# Substitutions in a nanobody against RelE

The target was the addiction module toxin RelE.

Target sequence: MYTVDYTRQALKTHSKLPRNIALQIREKMADITEDPYAQHGNVTKLQNRAGYGLRVGDWRVIYNIDRGKTIIIVIKIGTRGEVYR

Starting nanobody (VHH), numbered sequentially rather than by an antibody scheme: EVQLVESGGGVVQPGGSLRLSCAASGFTFSRAYMEWVRQAPGKGPEWVSSINHDGSTTLYADSVKGRFTISRDNSKNTLYLQMNSLRPEDTALYYCARGINYRNLALYQLFVYSSQGTLVTVSS

All structures and outcomes here are model predictions, untested by experiment.

## The face meeting target Asp5, Tyr6 and Arg26

The first candidate was Y33F+L107Y. Binder Tyr33 had rested against target Met1, and binder Leu107 against target Tyr6 and Leu11. When the pair was introduced, the predicted complex was tighter, and it became the best design so far. Phe33 still touched Met1, while Tyr107 kept the leucine's partners and added a hydrogen bond to target Asp5. That bond may explain the gain, though the substitutions were not tested separately.

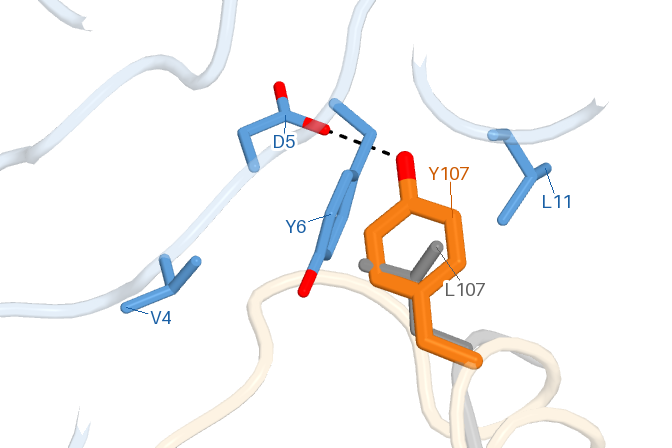
L107Y beside target Asp5, Tyr6 and Leu11, with the old side chain gray, the new one orange and target residues blue. The close-ups each come from a single predicted structure, whose polar contacts are dashed; the text counts only contacts that most of the models share.

Building on that design, R31K+Y102F changed binder Arg31, which only grazed target Glu34, and Tyr102, which lay against target Val4 and Tyr6 and hydrogen-bonded to Arg26. In the computational screen, the pair was predicted to weaken binding greatly. Lys31 remained peripheral, and Phe102 kept the ring contacts but lost the bond, making the missing hydroxyl the likelier cause.

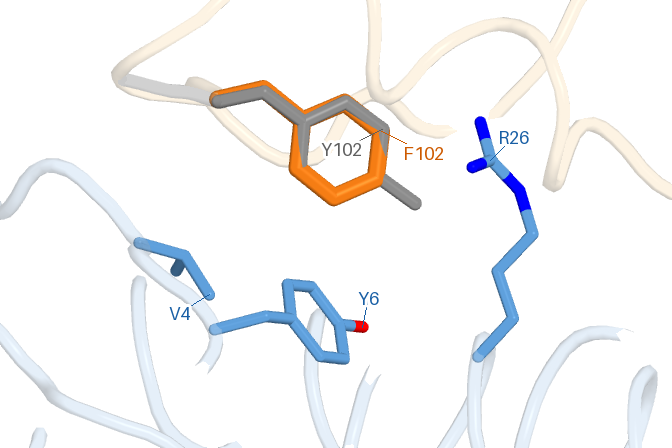
Y102F with target Val4, Tyr6 and Arg26.

R98M+Y102L replaced the same tyrosine along with binder Arg98, which formed salt bridges to target Asp31 and Glu34, touched Ala30 and made a backbone hydrogen bond with Arg26. Predicted binding was severely impaired. The nanobody could not be placed reliably, but removing both a charge partner for the acidic residues and the tyrosine's hydroxyl could plausibly undo the interface.

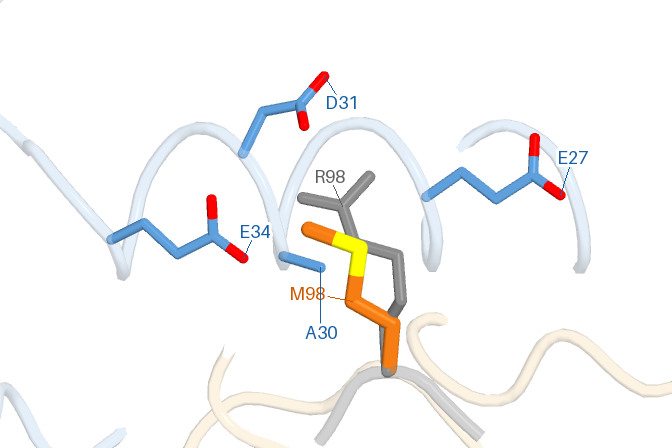
R98M laid onto the earlier design's pose, near target Glu27, Ala30, Asp31 and Glu34.

Y102F+Y107A altered the binder tyrosines bonded to target Arg26 and Asp5, respectively. Against the best design so far, the computed outcome was strongly negative. No dependable structure emerged. Neither replacement has a hydroxyl, and alanine is probably too small to cover target Tyr6 and Leu11.

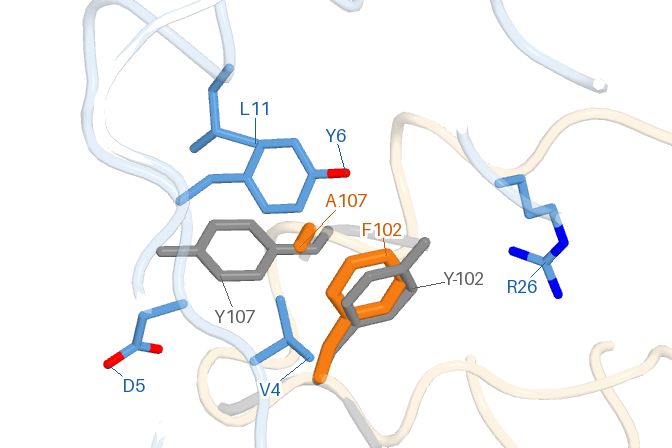
Y102F+Y107A with target Asp5, Tyr6, Leu11 and Arg26.

## The strand around target Val4 and its neighboring helices

N101P+R103Y changed the binder residues whose backbones hydrogen-bonded to that of target Val4. Asn101 also touched target Met1 and Thr3, and Arg103 touched target Asp5. The prediction made this a likely major setback. Both backbone bonds survived, while Pro101 exchanged target Thr3 for Thr33 and Tyr103 reached target Ile71. Proline may have strained the loop, or a positive charge near Asp5 may have been missed.

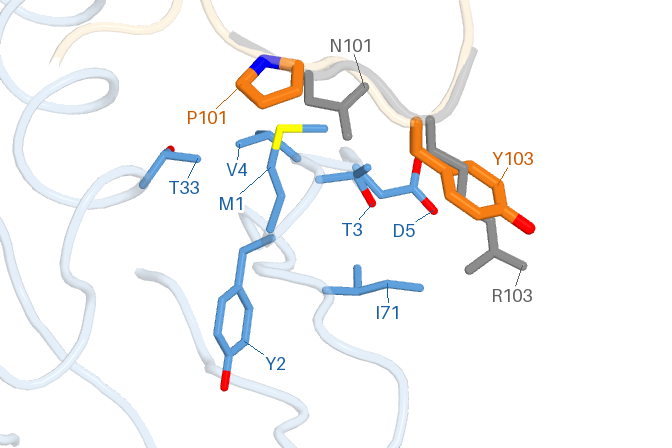
N101P+R103Y along target Met1 to Asp5, with Thr33 and Ile71.

N101Y+Y107L put a ring in place of the asparagine beside target Met1 and Thr3, and returned the tyrosine bonded to target Asp5 to leucine. Afterward, the modelled binder held on more loosely than the best design so far. Tyr101 kept the asparagine's contacts, but Leu107 no longer reached Asp5, and binder Tyr102 slipped off target Tyr6. Those losses offered a plausible explanation.

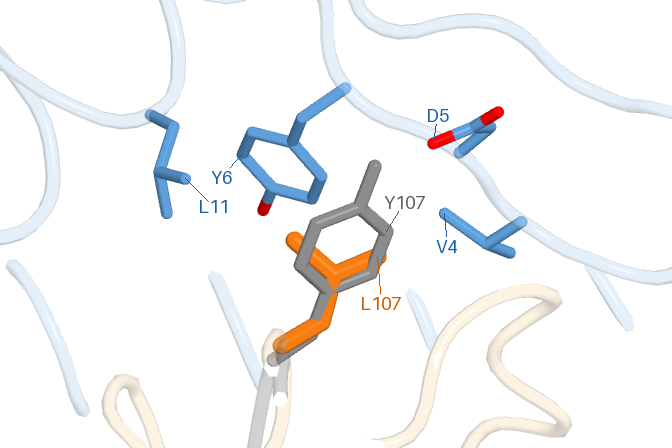
Y107L with target Val4, Asp5, Tyr6 and Leu11.

Y102W+Y113A enlarged the binder ring next to target Arg26 and trimmed binder Tyr113, which made a backbone hydrogen bond with target Arg19. With these substitutions, the predicted complex was far weaker, and its geometry was uncertain. Tryptophan probably could not reproduce the tyrosine's bond to Arg26, although losing the ring at 113 may also have mattered.

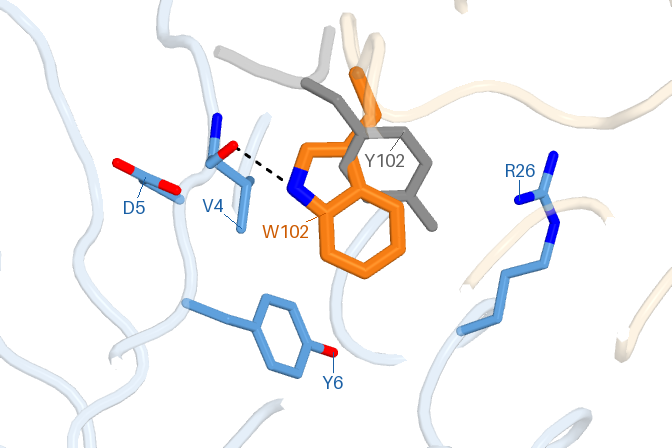
Y102W with target Val4, Asp5, Tyr6 and Arg26.

I100D+N101Q changed binder Ile100, nestled among target Val4, Arg26 and Ala30, and its neighbor Asn101 on the target strand. The screen predicted much weaker binding and gave no trustworthy arrangement of the chains. Burying a carboxylate in a largely nonpolar site is costly even with an arginine nearby, so aspartate seemed a likelier cause than the conservative glutamine.

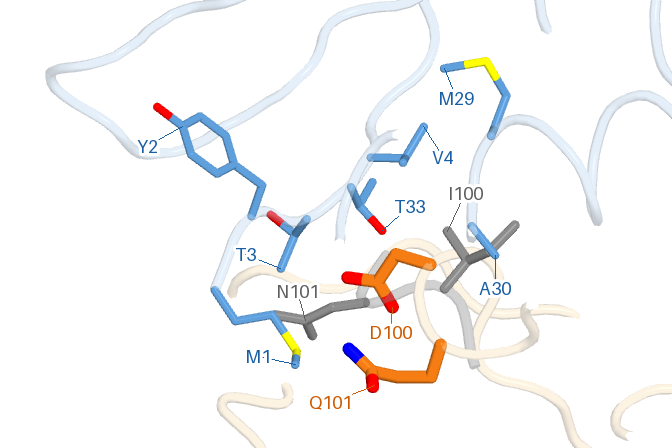
I100D+N101Q near target Met1, Thr3, Val4, Met29 and Ala30.

Y102F+Y107L replaced the binder's hydrogen-bond partners for target Arg26 and Asp5 with sizeable nonpolar residues. Computed binding was heavily impaired. Phe102 touched only target Val4, while Leu107 lay against target Asp5, Tyr6 and Leu11. Both hydrogen bonds were gone, suggesting that nonpolar contact alone could not stand in for them.

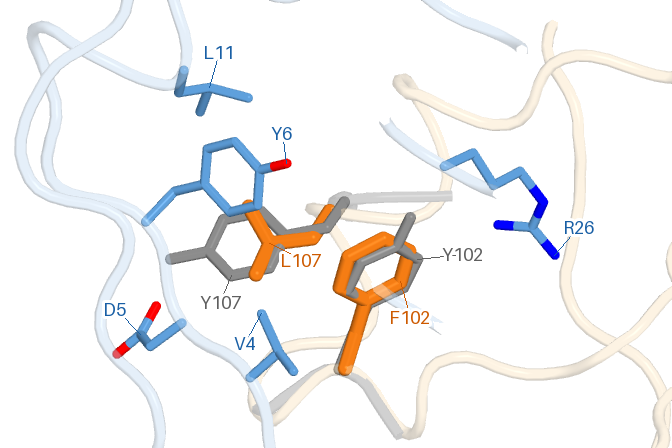
Y102F+Y107L with target Val4, Asp5, Tyr6, Leu11 and Arg26.

R31G+I100F removed the binder side chain skimming target Glu34 and enlarged the isoleucine against target Val4, Arg26 and Ala30. Relative to the best design so far, the computed result was sharply negative. Phe100 lost Val4 and lay along the target helix at Arg26, Met29, Ala30 and Thr33. The ring may have fitted poorly between strand and helix, though glycine could also have loosened its own loop.

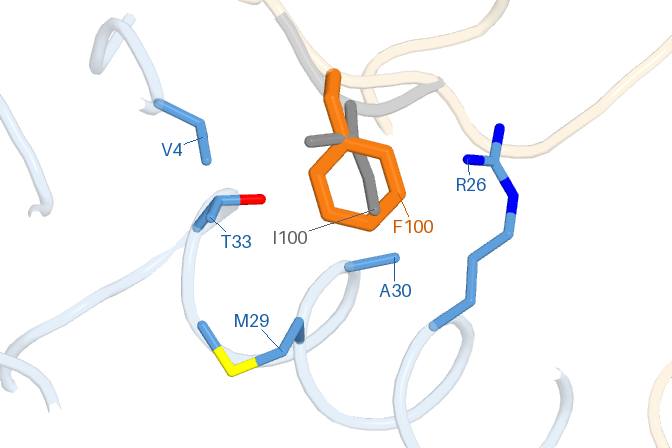
I100F among target Val4, Arg26, Met29, Ala30 and Thr33.

Y102K+L110V changed the tyrosine bonded to target Arg26 and binder Leu110, which covered target Tyr6, Leu11, His14 and Ser15. By the model's estimate, this was likely a large setback. No reliable complex was available to inspect. Lysine would bring a positive charge close to Arg26, and valine might fall short of the surface that leucine covered.

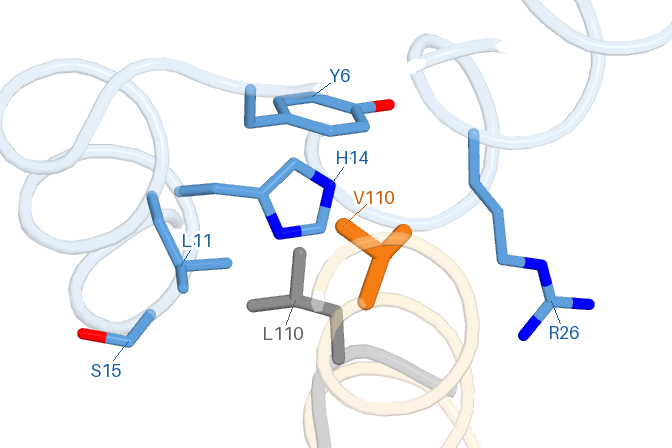
L110V with target Tyr6, Leu11, His14 and Ser15.

N101E+Y107L made the binder residue beside target Met1 and Thr3 acidic and replaced the tyrosine bonded to target Asp5. After this, the binder was expected to hold on far more loosely than the best design so far. Glu101 kept its backbone bond but left Met1, and Leu107 lost Asp5. Since Y107L had cost less alongside N101Y, glutamate appeared to suit position 101 less well than tyrosine, perhaps because of its charge.

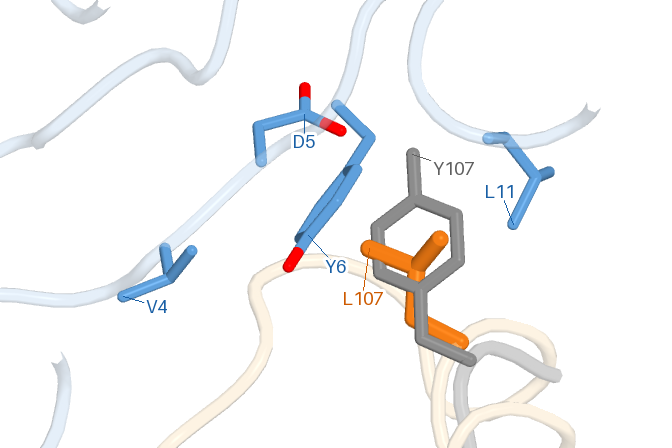
Y107L near target Asp5, Tyr6 and Leu11.

N101R+L110I made that same asparagine, beside target Met1 and Thr3, basic and moved the branch point of the leucine facing target Tyr6, Leu11, His14 and Ser15. With both introduced, the modelled complex was tighter, and this became the best design so far. Arg101 kept Thr3 and the backbone bond to target Val4 but left Met1, while Ile110 retained the leucine's partners. Binder Ile100 gained target Met29, and binder Arg103 gained target Ile71. The loop may have settled better, but those gains had also appeared with N101E+Y107L, so the contacts did not explain the result.

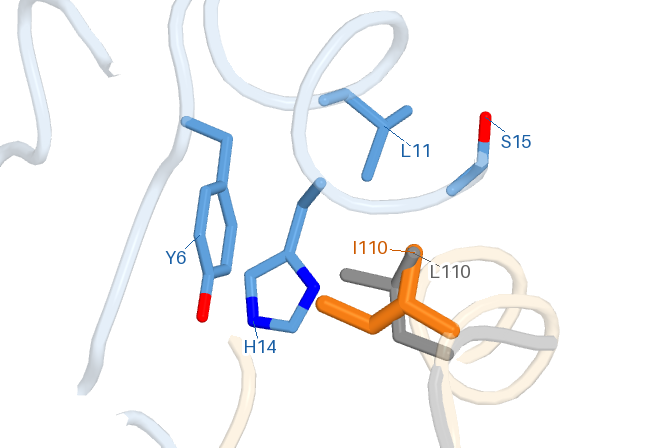
L110I against target Tyr6, Leu11, His14 and Ser15.

From this new base, R101K+Y102F changed the arginine touching target Thr3 and the tyrosine contacting target Tyr6 and Arg26. The screen predicted a steep loss of binding. Lys101 kept only its backbone bond to target Val4, and Phe102 touched Val4 and Tyr6 without bonding to Arg26. The result echoed the earlier Phe102 candidates, although lysine may have added to the cost.

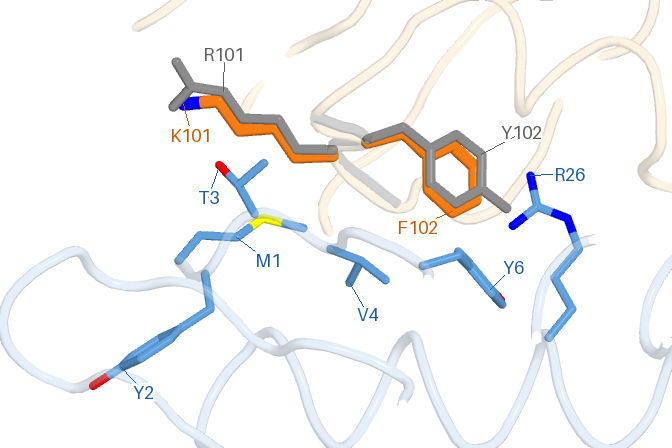
R101K+Y102F with target Thr3, Val4, Tyr6 and Arg26.

## The target helices and the rim of the interface

R98N+G99W replaced binder Arg98, here salt-bridged to target Glu27, Asp31 and Glu34, and Gly99, which only brushed target Met1, Arg26 and Ala30. Predicted binding was badly impaired, and the binding position was unresolved. Asparagine cannot form those salt bridges, and tryptophan may have found no room where glycine sat.

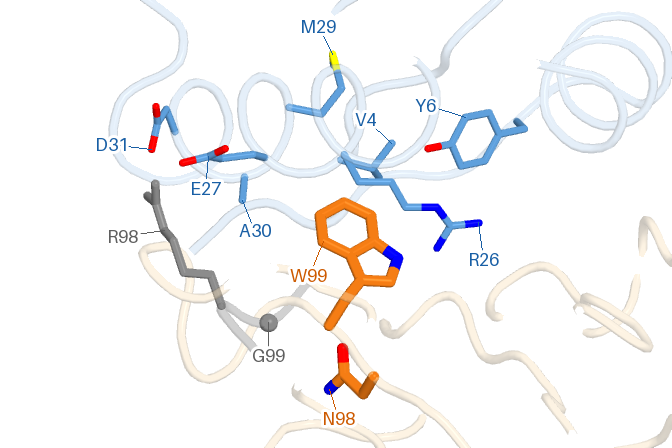
R98N+G99W near target Arg26, Glu27, Ala30 and Asp31.

I110V+Y113F shortened the isoleucine spanning target Tyr6, Leu11, His14 and Ser15, and took the hydroxyl from the tyrosine against target Arg19. Compared with the best design so far, the computed effect was strongly negative. Val110 no longer reached Tyr6, and Phe113 kept the backbone bond with Arg19 but stopped resting against it. Insufficient reach at 110 would fit both valine candidates, though neither isolated it.

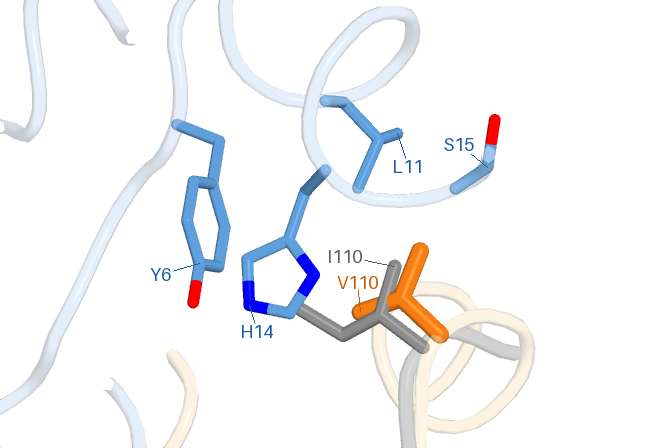
I110V with target Tyr6, Leu11, His14 and Ser15.

F33R+F111I exchanged the binder rings lying against target Met1 and Arg26, respectively. The calculation marked this as a likely serious setback. Arg33 and Ile111 kept those same partners, so the contacts offered little explanation. Possibly a flat ring suited Arg26 better than a branched chain, or a charge was unwelcome beside Met1.

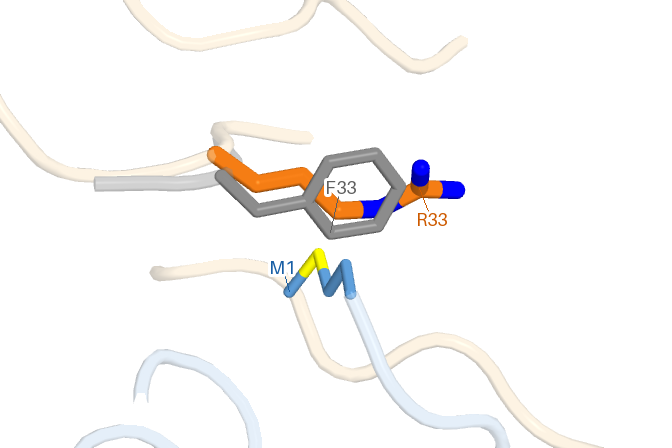
F33R beside target Met1.

R31K+Y107L combined a conservative change at the fringe near target Glu34 with replacement of the tyrosine bonded to target Asp5. Afterward, the binder's predicted grip was looser than that of the best design so far. Leu107 lost Asp5, binder Tyr102 left target Tyr6, and binder Ile110 left target Leu11 and Ser15. Tyr107 may therefore have helped seat its neighbors as well as supplying a bond.

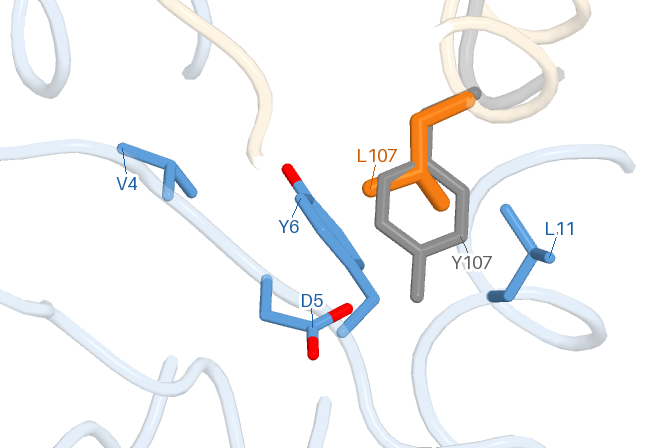
Y107L facing target Val4, Asp5, Tyr6 and Leu11.

F33Y+Y102F restored a hydroxyl to the binder ring on target Met1 and removed one from the ring bonded to target Arg26. With this exchange, the predicted complex was much weaker. Tyr33 still touched Met1, and Phe102 met target Val4 and Tyr6 without the Arg26 bond. Every candidate containing Y102F had fallen far behind whatever accompanied it, which pointed to that bond as the main loss.

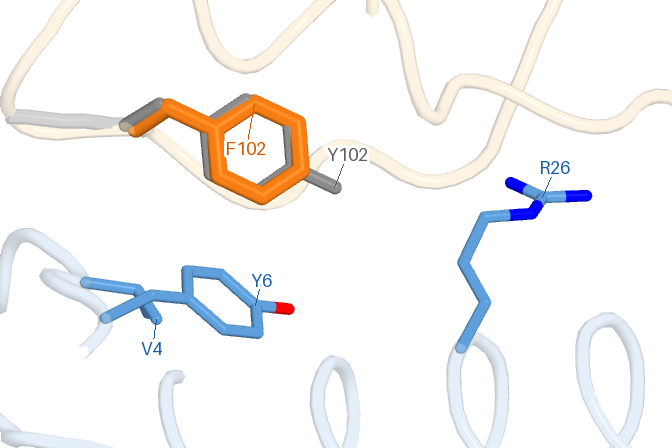
Y102F beside target Val4, Tyr6 and Arg26.

## The whole interface

The best design overall carried Y33F+N101R+L107Y+L110I. It was predicted to bind far better than the starting nanobody, and its interface was modelled with confidence.

Final sequence: EVQLVESGGGVVQPGGSLRLSCAASGFTFSRAFMEWVRQAPGKGPEWVSSINHDGSTTLYADSVKGRFTISRDNSKNTLYLQMNSLRPEDTALYYCARGIRYRNLAYYQIFVYSSQGTLVTVSS

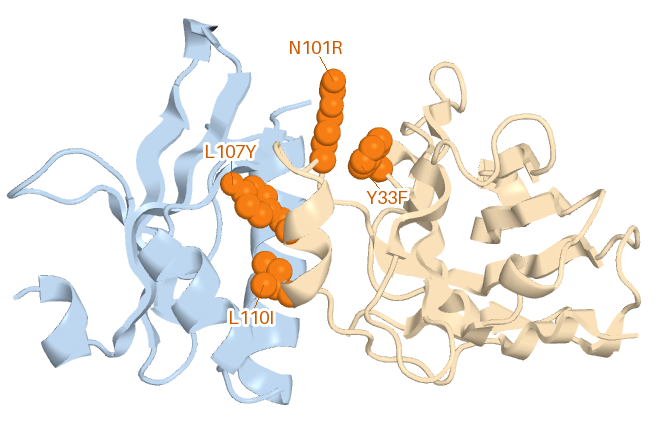
The final complex, with the target pale blue, the binder pale orange and the side chains that differ from the start as orange spheres.

The predictions favored a binder whose long loop paired with the backbone of target Val4 through positions 101 and 103, flanked by well-matched polar side chains. These were binder Arg98 against target Glu27, Asp31 and Glu34, binder Tyr102 bonded to target Arg26, and binder Tyr107 bonded to target Asp5. Binder Glu35 and Phe111 also met Arg26, with a salt bridge and an aromatic ring.

For nonpolar contact, the favored design had isoleucine at 100 between target strand and helix, isoleucine at 110 reaching target Tyr6, and phenylalanine at 33 on target Met1. It also had arginines at 101 and 103, and Tyr113 against target Arg19. Because substitutions came in pairs, each individual preference remains an inference. The predictions argued most consistently against replacing Tyr102 or giving up Tyr107, and also disfavored candidates that removed Arg98, put an acid at 100 or 101, placed a bulky ring at 99 or 100, or shortened 110 to valine.